# Substitutions in a minibinder against an Actinomadura anti-anti-sigma regulatory factor

The target was an anti-anti-sigma regulatory factor from Actinomadura, possibly a single domain of it.

Target sequence: MRTPFTTPSGISVKFSPRQTVLRLPAVFGLANYDDLRDCSRRLLDDGTPAMVLDLTGCEYCDPSTMEAILRLHIHVSEVDTPLSLRLPASGTVPRVCATTGVSRVVPVEETGADGPPTHLHGRFRR

Starting minibinder sequence: MTAEEAKEILKELMKESGDEAVREFLKNMLENLEKHEKEGELDDETMEIFAMVIEALVRSAKQ

A model of the two together, with the target as the first chain:
Amino acid sequence: MRTPFTTPSGISVKFSPRQTVLRLPAVFGLANYDDLRDCSRRLLDDGTPAMVLDLTGCEYCDPSTMEAILRLHIHVSEVDTPLSLRLPASGTVPRVCATTGVSRVVPVEETGADGPPTHLHGRFRR
Amino acid sequence: MTAEEAKEILKELMKESGDEAVREFLKNMLENLEKHEKEGELDDETMEIFAMVIEALVRSAKQ
């Protein structure tokens, strides 16, 4: 039904029955902020069971990146929609989120690529 | 920006916010800043990270 699209500023939007994923472009800054804000408001107003902010393609984290996370967190809280983040495996974005504790407020999806093994799997060594 | 200035800004934003989600976000950040300070981990790079995020929060509060 809903067709994936990309906003003029390069934000990729994909729909599934369980969630809507917003993927930020590699270079996200002040020029993209209003586009993300308007797009996410419409998507939340239209109704979605959950939203994911996908930062895995981001090469840089600046104040506009963090403002975007905060603003989205506020809006999803107002409409009781779950929000989670997808972070790159390394680099400045995950370092900033971990240092400031943002990931304790906005859940981060587990990564399997370079993350530690799960305790259940590691405990049994299977 | 100094650790004391950063803490004062966060506290002022918390006092002025009527939004629970905003206050929760700010409180968590203040606690993390204080944790780094207590553990002796608040070097120049770490303070730069906090300063960047606080700038974003101040801009967000002003619209």
């Amino acid at each position: 039904m809903r067709t994936p699209f990309t906003t003029p500023s390069g934000i990729s939007v994909k729909f599934s029955p369980r969630q809507t994923v917003l993927r930020l472009p590699a270079v996200f800054g002040l020029a993209n902020y209003d586009d993300l804000r308007d797009c996410s408001r419409r998507l939340l107003d239209d109704g979605t069971p959950a939203m994911v902010l996908d930062l895995t393609g981001c090469e840089y984290c600046d104040p506009s990146t963090m403002e975007a996370i905060l603003r989205l967190h506020i809006h999803v809280s107002e409409v009781d929609t779950p929000l989670s983040l997808r972070l790159p495996a390394s680099g400045t974005v995950p370092r900033v989120c971990a240092t400031t504790g943002v990931s304790r407020v906005v859940p981060v999806e587990e990564t399997g690529a370079d993350g530690p093994p799960t305790h259940l799997h590691g405990r049994f060594r299977r | 920006m100094t650790a004391e200035e950063a803490k004062e800004i966060l506290k002022e934003l918390m006092k002025e916010s009527g939004d629970e989600a905003v206050r929760e976000f700010l409180k968590n950040m203040l606690e993390n800043l204080e944790k780094h300070e207590k553990e002796g981990e608040l070097d120049d790079e770490t303070m730069e990270i906090f300063a960047m995020v606080i700038e974003a929060l101040v801009r967000s509060a002003k619209q």

All structures were computed models of the target–binder complex, and all binding outcomes were predictions drawn from them rather than measurements.

## p.Ala3Val

With the starting design as the reference, p.Ala3Val kept predicted affinity near baseline. Neither alanine nor valine at this binder loop position touched the target consistently. Binder Gln63 gained a hydrogen bond to target Glu67, without evident benefit, and the substitution was not retained.

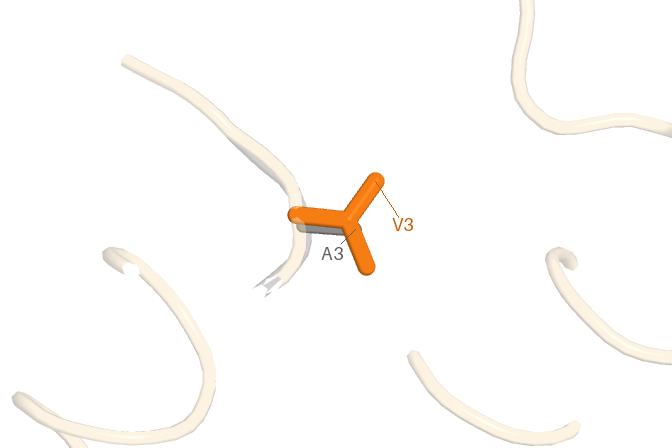
The p.Ala3Val site, with no target residue near enough to draw; close-ups show old side chains in gray, new ones in orange and target residues in blue. In every panel, a dashed line is a polar contact in that particular model; the text follows the consensus of the predictions, so the two can differ.

## p.Asn28Ala

The p.Asn28Ala mutant was expected to bind more tightly than the reference. In binder helix 2, asparagine had hydrogen-bonded to the target's Gly101 backbone and rested against Val105. Alanine lay against Gly101 and made a backbone hydrogen bond with target Arg104. New hydrogen bonds also linked binder Glu24 to target His73, and binder Asn32 to the backbone of target Ala98 and Thr99. The smaller residue may have let the helix settle closer. This mutant became the reference.

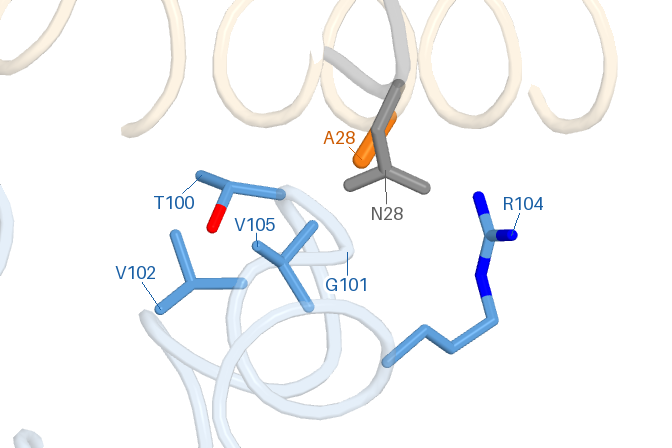
The p.Asn28Ala substitution beside target Gly101, Arg104 and Val105.

## p.Val22Ala

In the model, p.Val22Ala seemed to enhance affinity. Alanine preserved valine's contact from helix 2 to target Ile74, while binder Asp19, Ala21 and Glu24 gained contacts with target Ile74, His73 and Val105, respectively. Binder Met52 lost touch with target Asp62. Reduced bulk again appeared to ease the approach of helix 2, and the mutant, carrying both alanine substitutions, became the reference.

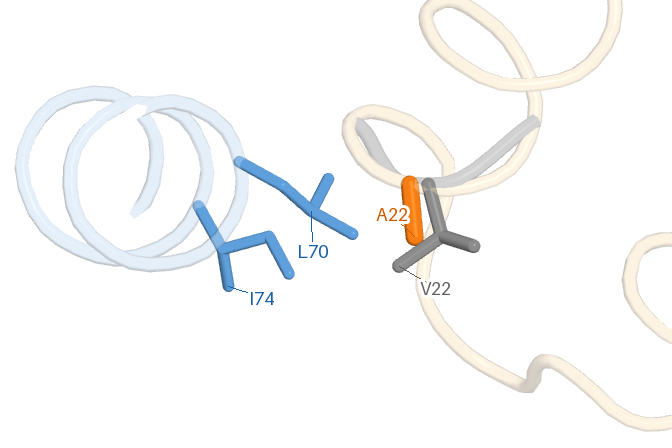
The p.Val22Ala substitution beside target Leu70 and Ile74.

## p.Met29Ile

On this prediction, p.Met29Ile would make binding weaker. Methionine in helix 2 had lain against target Thr100, whereas isoleucine met Val102 instead. Binder Met52 gained contacts, but binder Ser60 lost its hydrogen bond to target Glu67. A shorter, branched side chain may have fitted less well than flexible methionine, which was kept.

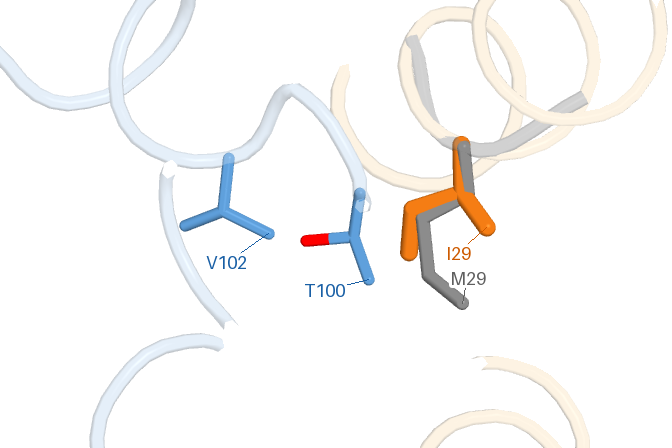
The p.Met29Ile substitution with target Thr100 and Val102.

## p.His36Phe

What p.His36Phe produced was weaker predicted binding, and the reference stood. Histidine in helix 2 had both leaned on target Thr99 and hydrogen-bonded to its backbone. Phenylalanine maintained the packing, but its ring had no polar atom to supply the bond, which probably explained the loss.

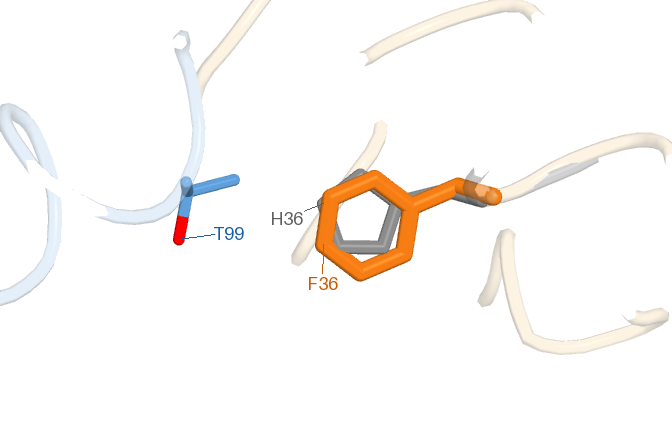
The p.His36Phe substitution next to target Thr99.

## p.Phe25Arg

Relative to the reference, p.Phe25Arg lowered predicted affinity sharply and was rejected. From helix 2, phenylalanine had nestled among target Ile69, Leu70, His73 and Val102. The mutant could not be placed reliably on the target, so its contacts were unknown. Burying a charge in this largely nonpolar patch would plausibly have been costly.

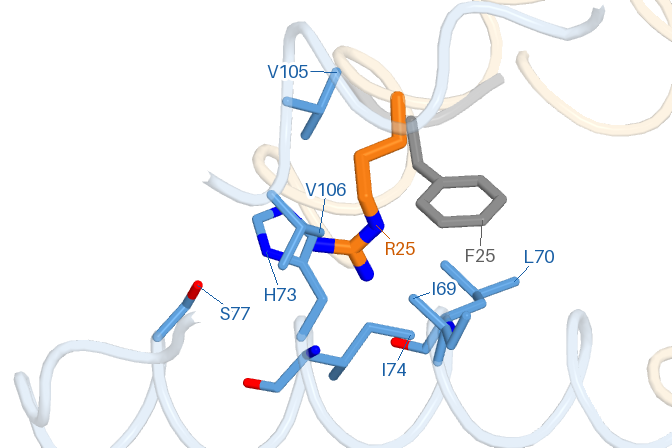
The p.Phe25Arg mutant overlaid on the reference pose, near target Ile69, Leu70, His73 and Ile74.

## p.Asp19Ser

The p.Asp19Ser mutant was expected to bind about as tightly as the reference. Aspartate, in a binder loop, had touched target Ile74 while lying near the similarly charged Glu78. Serine removed that charge but only grazed Ile74. The effects may have cancelled, or both may have been minor. Aspartate was retained.

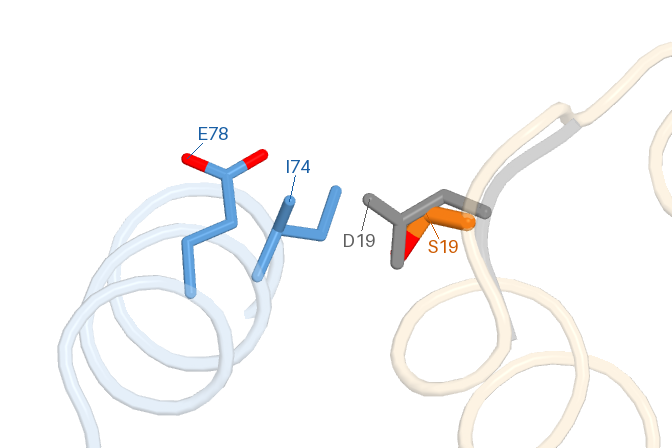
The p.Asp19Ser substitution near target Ile74 and Glu78.

## p.Met52Gln

By prediction, p.Met52Gln seemed to diminish affinity greatly. In binder helix 3, methionine had packed against target Pro63 and Val96; glutamine lost Val96 and scarcely reached Pro63. Although similar in size, its polar amide was presumably a poor match for these nonpolar partners. The reference was unchanged.

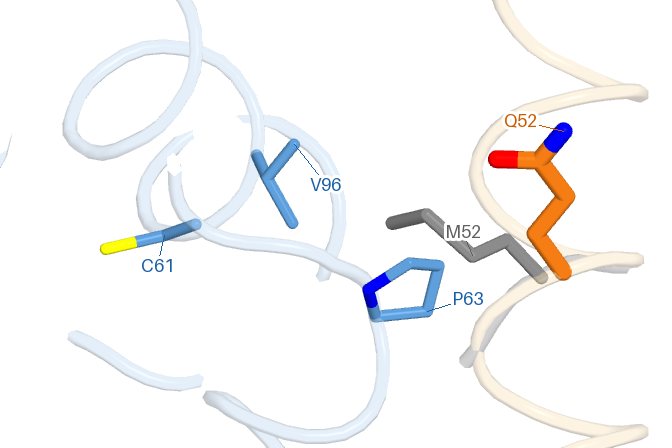
The p.Met52Gln substitution with target Cys61, Pro63 and Val96.

## p.Ala56Asp

On this prediction, p.Ala56Asp would make binding much weaker. Aspartate preserved alanine's contact from helix 3 to target Pro63, but brought a negative charge close to target Glu67, and binder His36 no longer packed against target Thr99. Repulsion, added bulk or both could have been responsible. Alanine was kept.

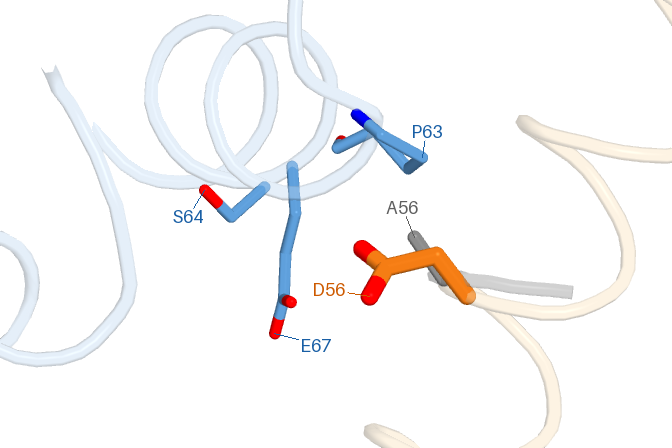
The p.Ala56Asp substitution facing target Pro63, Ser64 and Glu67.

## p.Ala56Leu

The predicted result of p.Ala56Leu was far weaker binding, and it too was discarded. Leucine reached beyond target Pro63 to Ser64 and Glu67, but binder Glu24 and Ala28 lost their hydrogen bonds to target His73 and Arg104, and binder Met52 left target Val96. Since charged and nonpolar replacements both fared badly, position 56 probably offered little room.

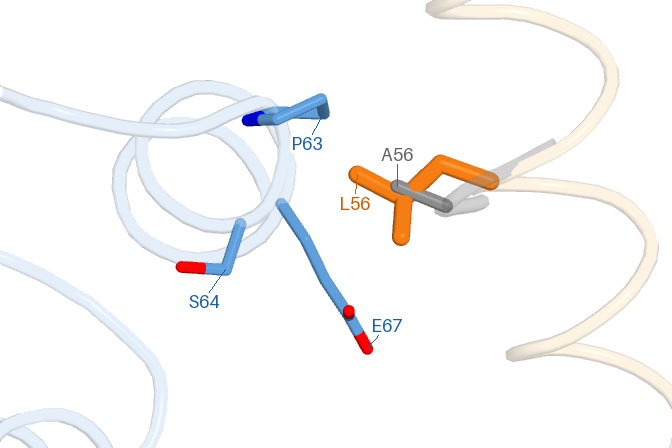
The p.Ala56Leu substitution facing target Pro63, Ser64 and Glu67.

## p.Ala22Leu

Against the reference baseline, p.Ala22Leu lowered predicted affinity steeply. Leucine met target Leu70 in place of Ile74. Binder Phe25 and Met52 gained contacts, but those that binder Asp19 and Ala21 had acquired with p.Val22Ala disappeared, as did the hydrogen bond from binder Ser60 to target Glu67. The ordering of alanine, valine and leucine suggested that bulk here displaced helix 2. Alanine stayed.

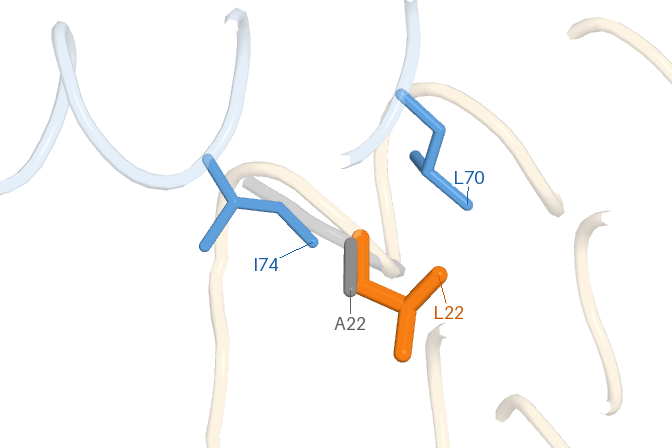
The p.Ala22Leu substitution beside target Leu70 and Ile74.

## p.Glu24Gln

One would have expected the p.Glu24Gln mutant to bind about as tightly as the reference. Glutamate in helix 2 had hydrogen-bonded to target His73 and rested on Val105, whereas glutamine only brushed them. Those contacts therefore appeared to contribute little on their own. The substitution was not carried forward.

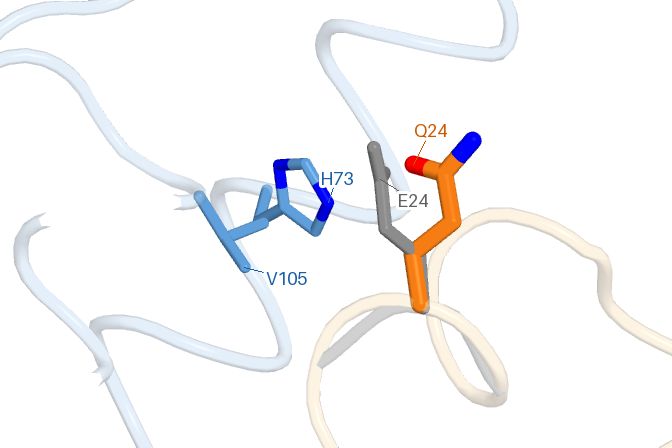
The p.Glu24Gln substitution near target His73 and Val105.

## p.Phe25Leu

Modelled affinity seemed to diminish with p.Phe25Leu. Leucine kept target Leu70 and His73 and added Val105, but gave up Ile69 and Val102. Binder Asp19, Ala21 and Glu24 lost contacts with target Ile74 and His73, despite gains along helix 3. Leucine suited the nonpolar patch better than arginine, yet probably filled it less well than phenylalanine, which was retained.

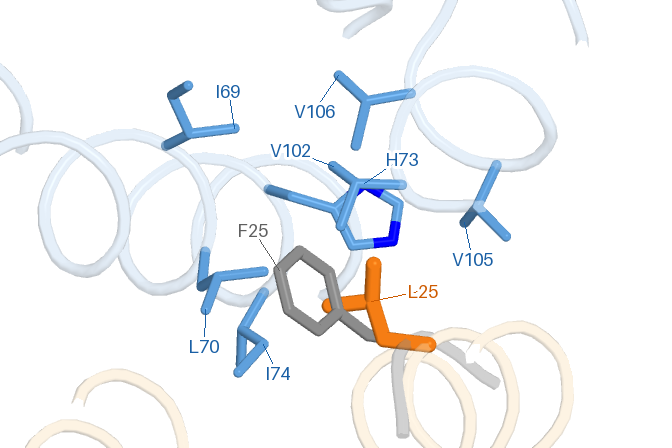
The p.Phe25Leu substitution among target Ile69, Leu70, His73, Val102 and Val105.

## p.Met52Glu

On this prediction, p.Met52Glu would make binding far weaker, so methionine remained. Like glutamine, glutamate lost target Val96 and hardly met Pro63; a new contact between binder Leu57 and target Glu67 did not compensate. The similar results for neutral and charged replacements pointed to the loss of nonpolar packing as the shared cause.

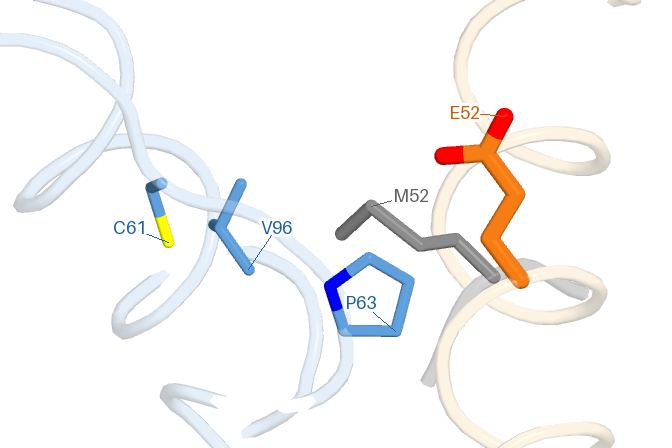
The p.Met52Glu substitution with target Cys61, Pro63 and Val96.

## p.Ala28Ile

What p.Ala28Ile yielded was weaker predicted binding. Isoleucine pressed against target Gly101, Arg104 and Val105, but alanine's backbone hydrogen bond with Arg104 was gone. As alanine had also outperformed asparagine, close approach seemed to matter more here than side-chain contact. The reference stood.

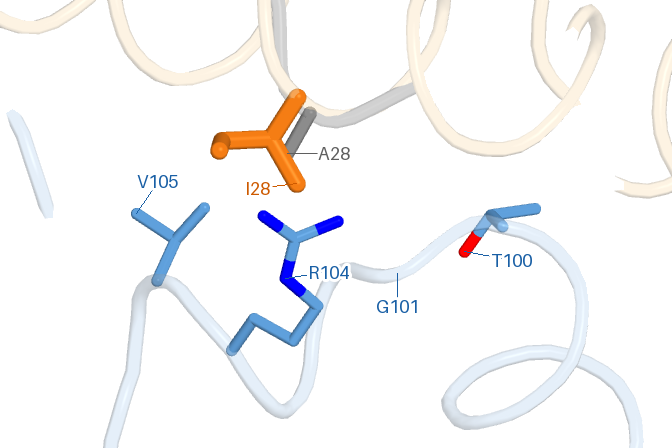
The p.Ala28Ile substitution beside target Gly101, Arg104 and Val105.

## p.Glu31Phe

Compared with the reference, p.Glu31Phe lowered predicted affinity and was set aside. Glutamate in helix 2 had formed a salt bridge with target Arg104, against which phenylalanine could only pack. Binder Ala28 also lost its hydrogen bond with Arg104, and binder His36 its packing against target Thr99. The arginine appeared to favor an oppositely charged partner.

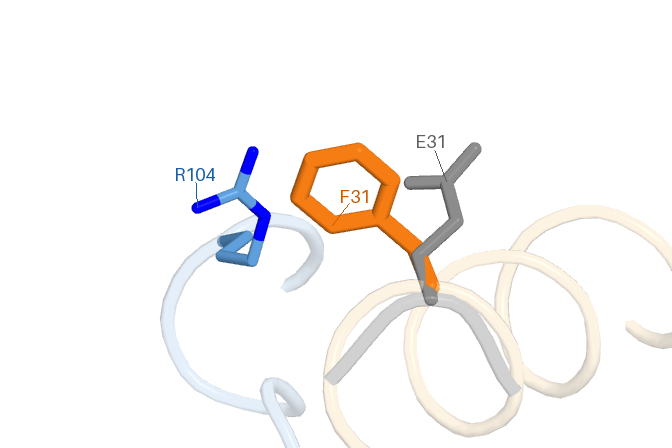
The p.Glu31Phe substitution next to target Arg104.

## p.Phe50Tyr

The p.Phe50Tyr mutant was expected to bind much more weakly than the reference and was not adopted. Phenylalanine in helix 3 had rested on target Thr99 and Thr100. The mutant took a different pose, with tyrosine touching and hydrogen-bonding to target Glu67. The added hydroxyl may have been hard to accommodate in the original arrangement, although the changed pose left the cause uncertain.

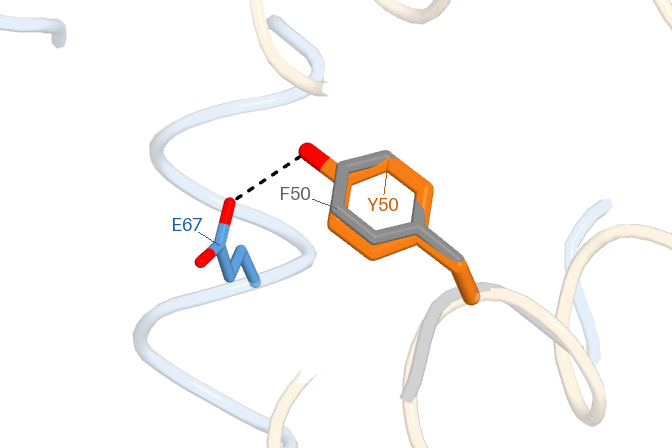
The p.Phe50Tyr substitution near target Glu67, with the reference binder overlaid on the new pose.

## p.Phe25Trp

In the prediction, p.Phe25Trp seemed to diminish affinity. Tryptophan kept target Leu70 and Val102, exchanged Ile69 and His73 for Met66 and Val105, and hydrogen-bonded to the Thr100 backbone. Binder Ala28 and Val53 gained contacts, but binder Asn32 lost its packing against target Thr100 and Gly101, and binder His36 its hydrogen bond to target Thr99. The larger ring probably shifted helix 2, and phenylalanine was kept.

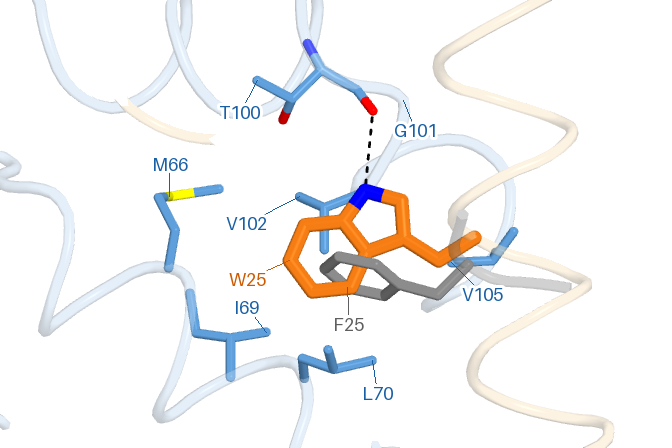
The p.Phe25Trp substitution among target Met66, Leu70, Thr100, Val102 and Val105.

## The final design and the target's preferences

The best design was p.Val22Ala + p.Asn28Ala. It had a confidently modelled interface and was predicted to bind far more tightly than the starting design.

Final sequence: MTAEEAKEILKELMKESGDEAAREFLKAMLENLEKHEKEGELDDETMEIFAMVIEALVRSAKQ

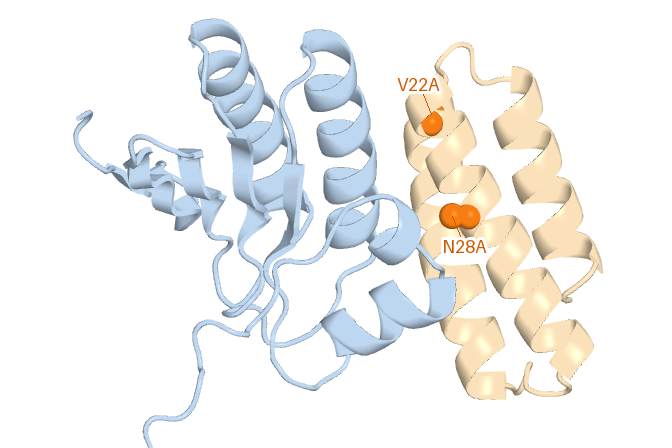
The final complex, with the target in pale blue, the binder in pale orange and the side chains of p.Val22Ala + p.Asn28Ala as orange spheres.

The predictions favored nonpolar anchors of well-matched size on binder helices 2 and 3. Phenylalanine was preferred at position 25, against target Ile69, Leu70, His73 and Val102, and at position 50, against target Thr99 and Thr100. Methionine was preferred at position 29, against target Thr100, and at position 52, against target Pro63 and Val96. Around these anchors, alanine did best at binder positions 22, 28 and 56, facing target Ile74, the Gly101–Arg104 region and Pro63, respectively.

Among polar contacts, the predictions favored a hydrogen-bond donor at binder position 36 for the target's Thr99 backbone, and an acidic residue at position 31 for target Arg104. Binder Asn32, Glu45 and Ser60 also made polar contacts but were never varied, while positions 3, 19 and 24 tolerated the substitutions tried. The models argued against added bulk at the alanine sites, polar or charged groups at binder positions 25, 50 and 52, and trading a hydrogen bond or salt bridge at positions 28, 31 and 36 for packing alone.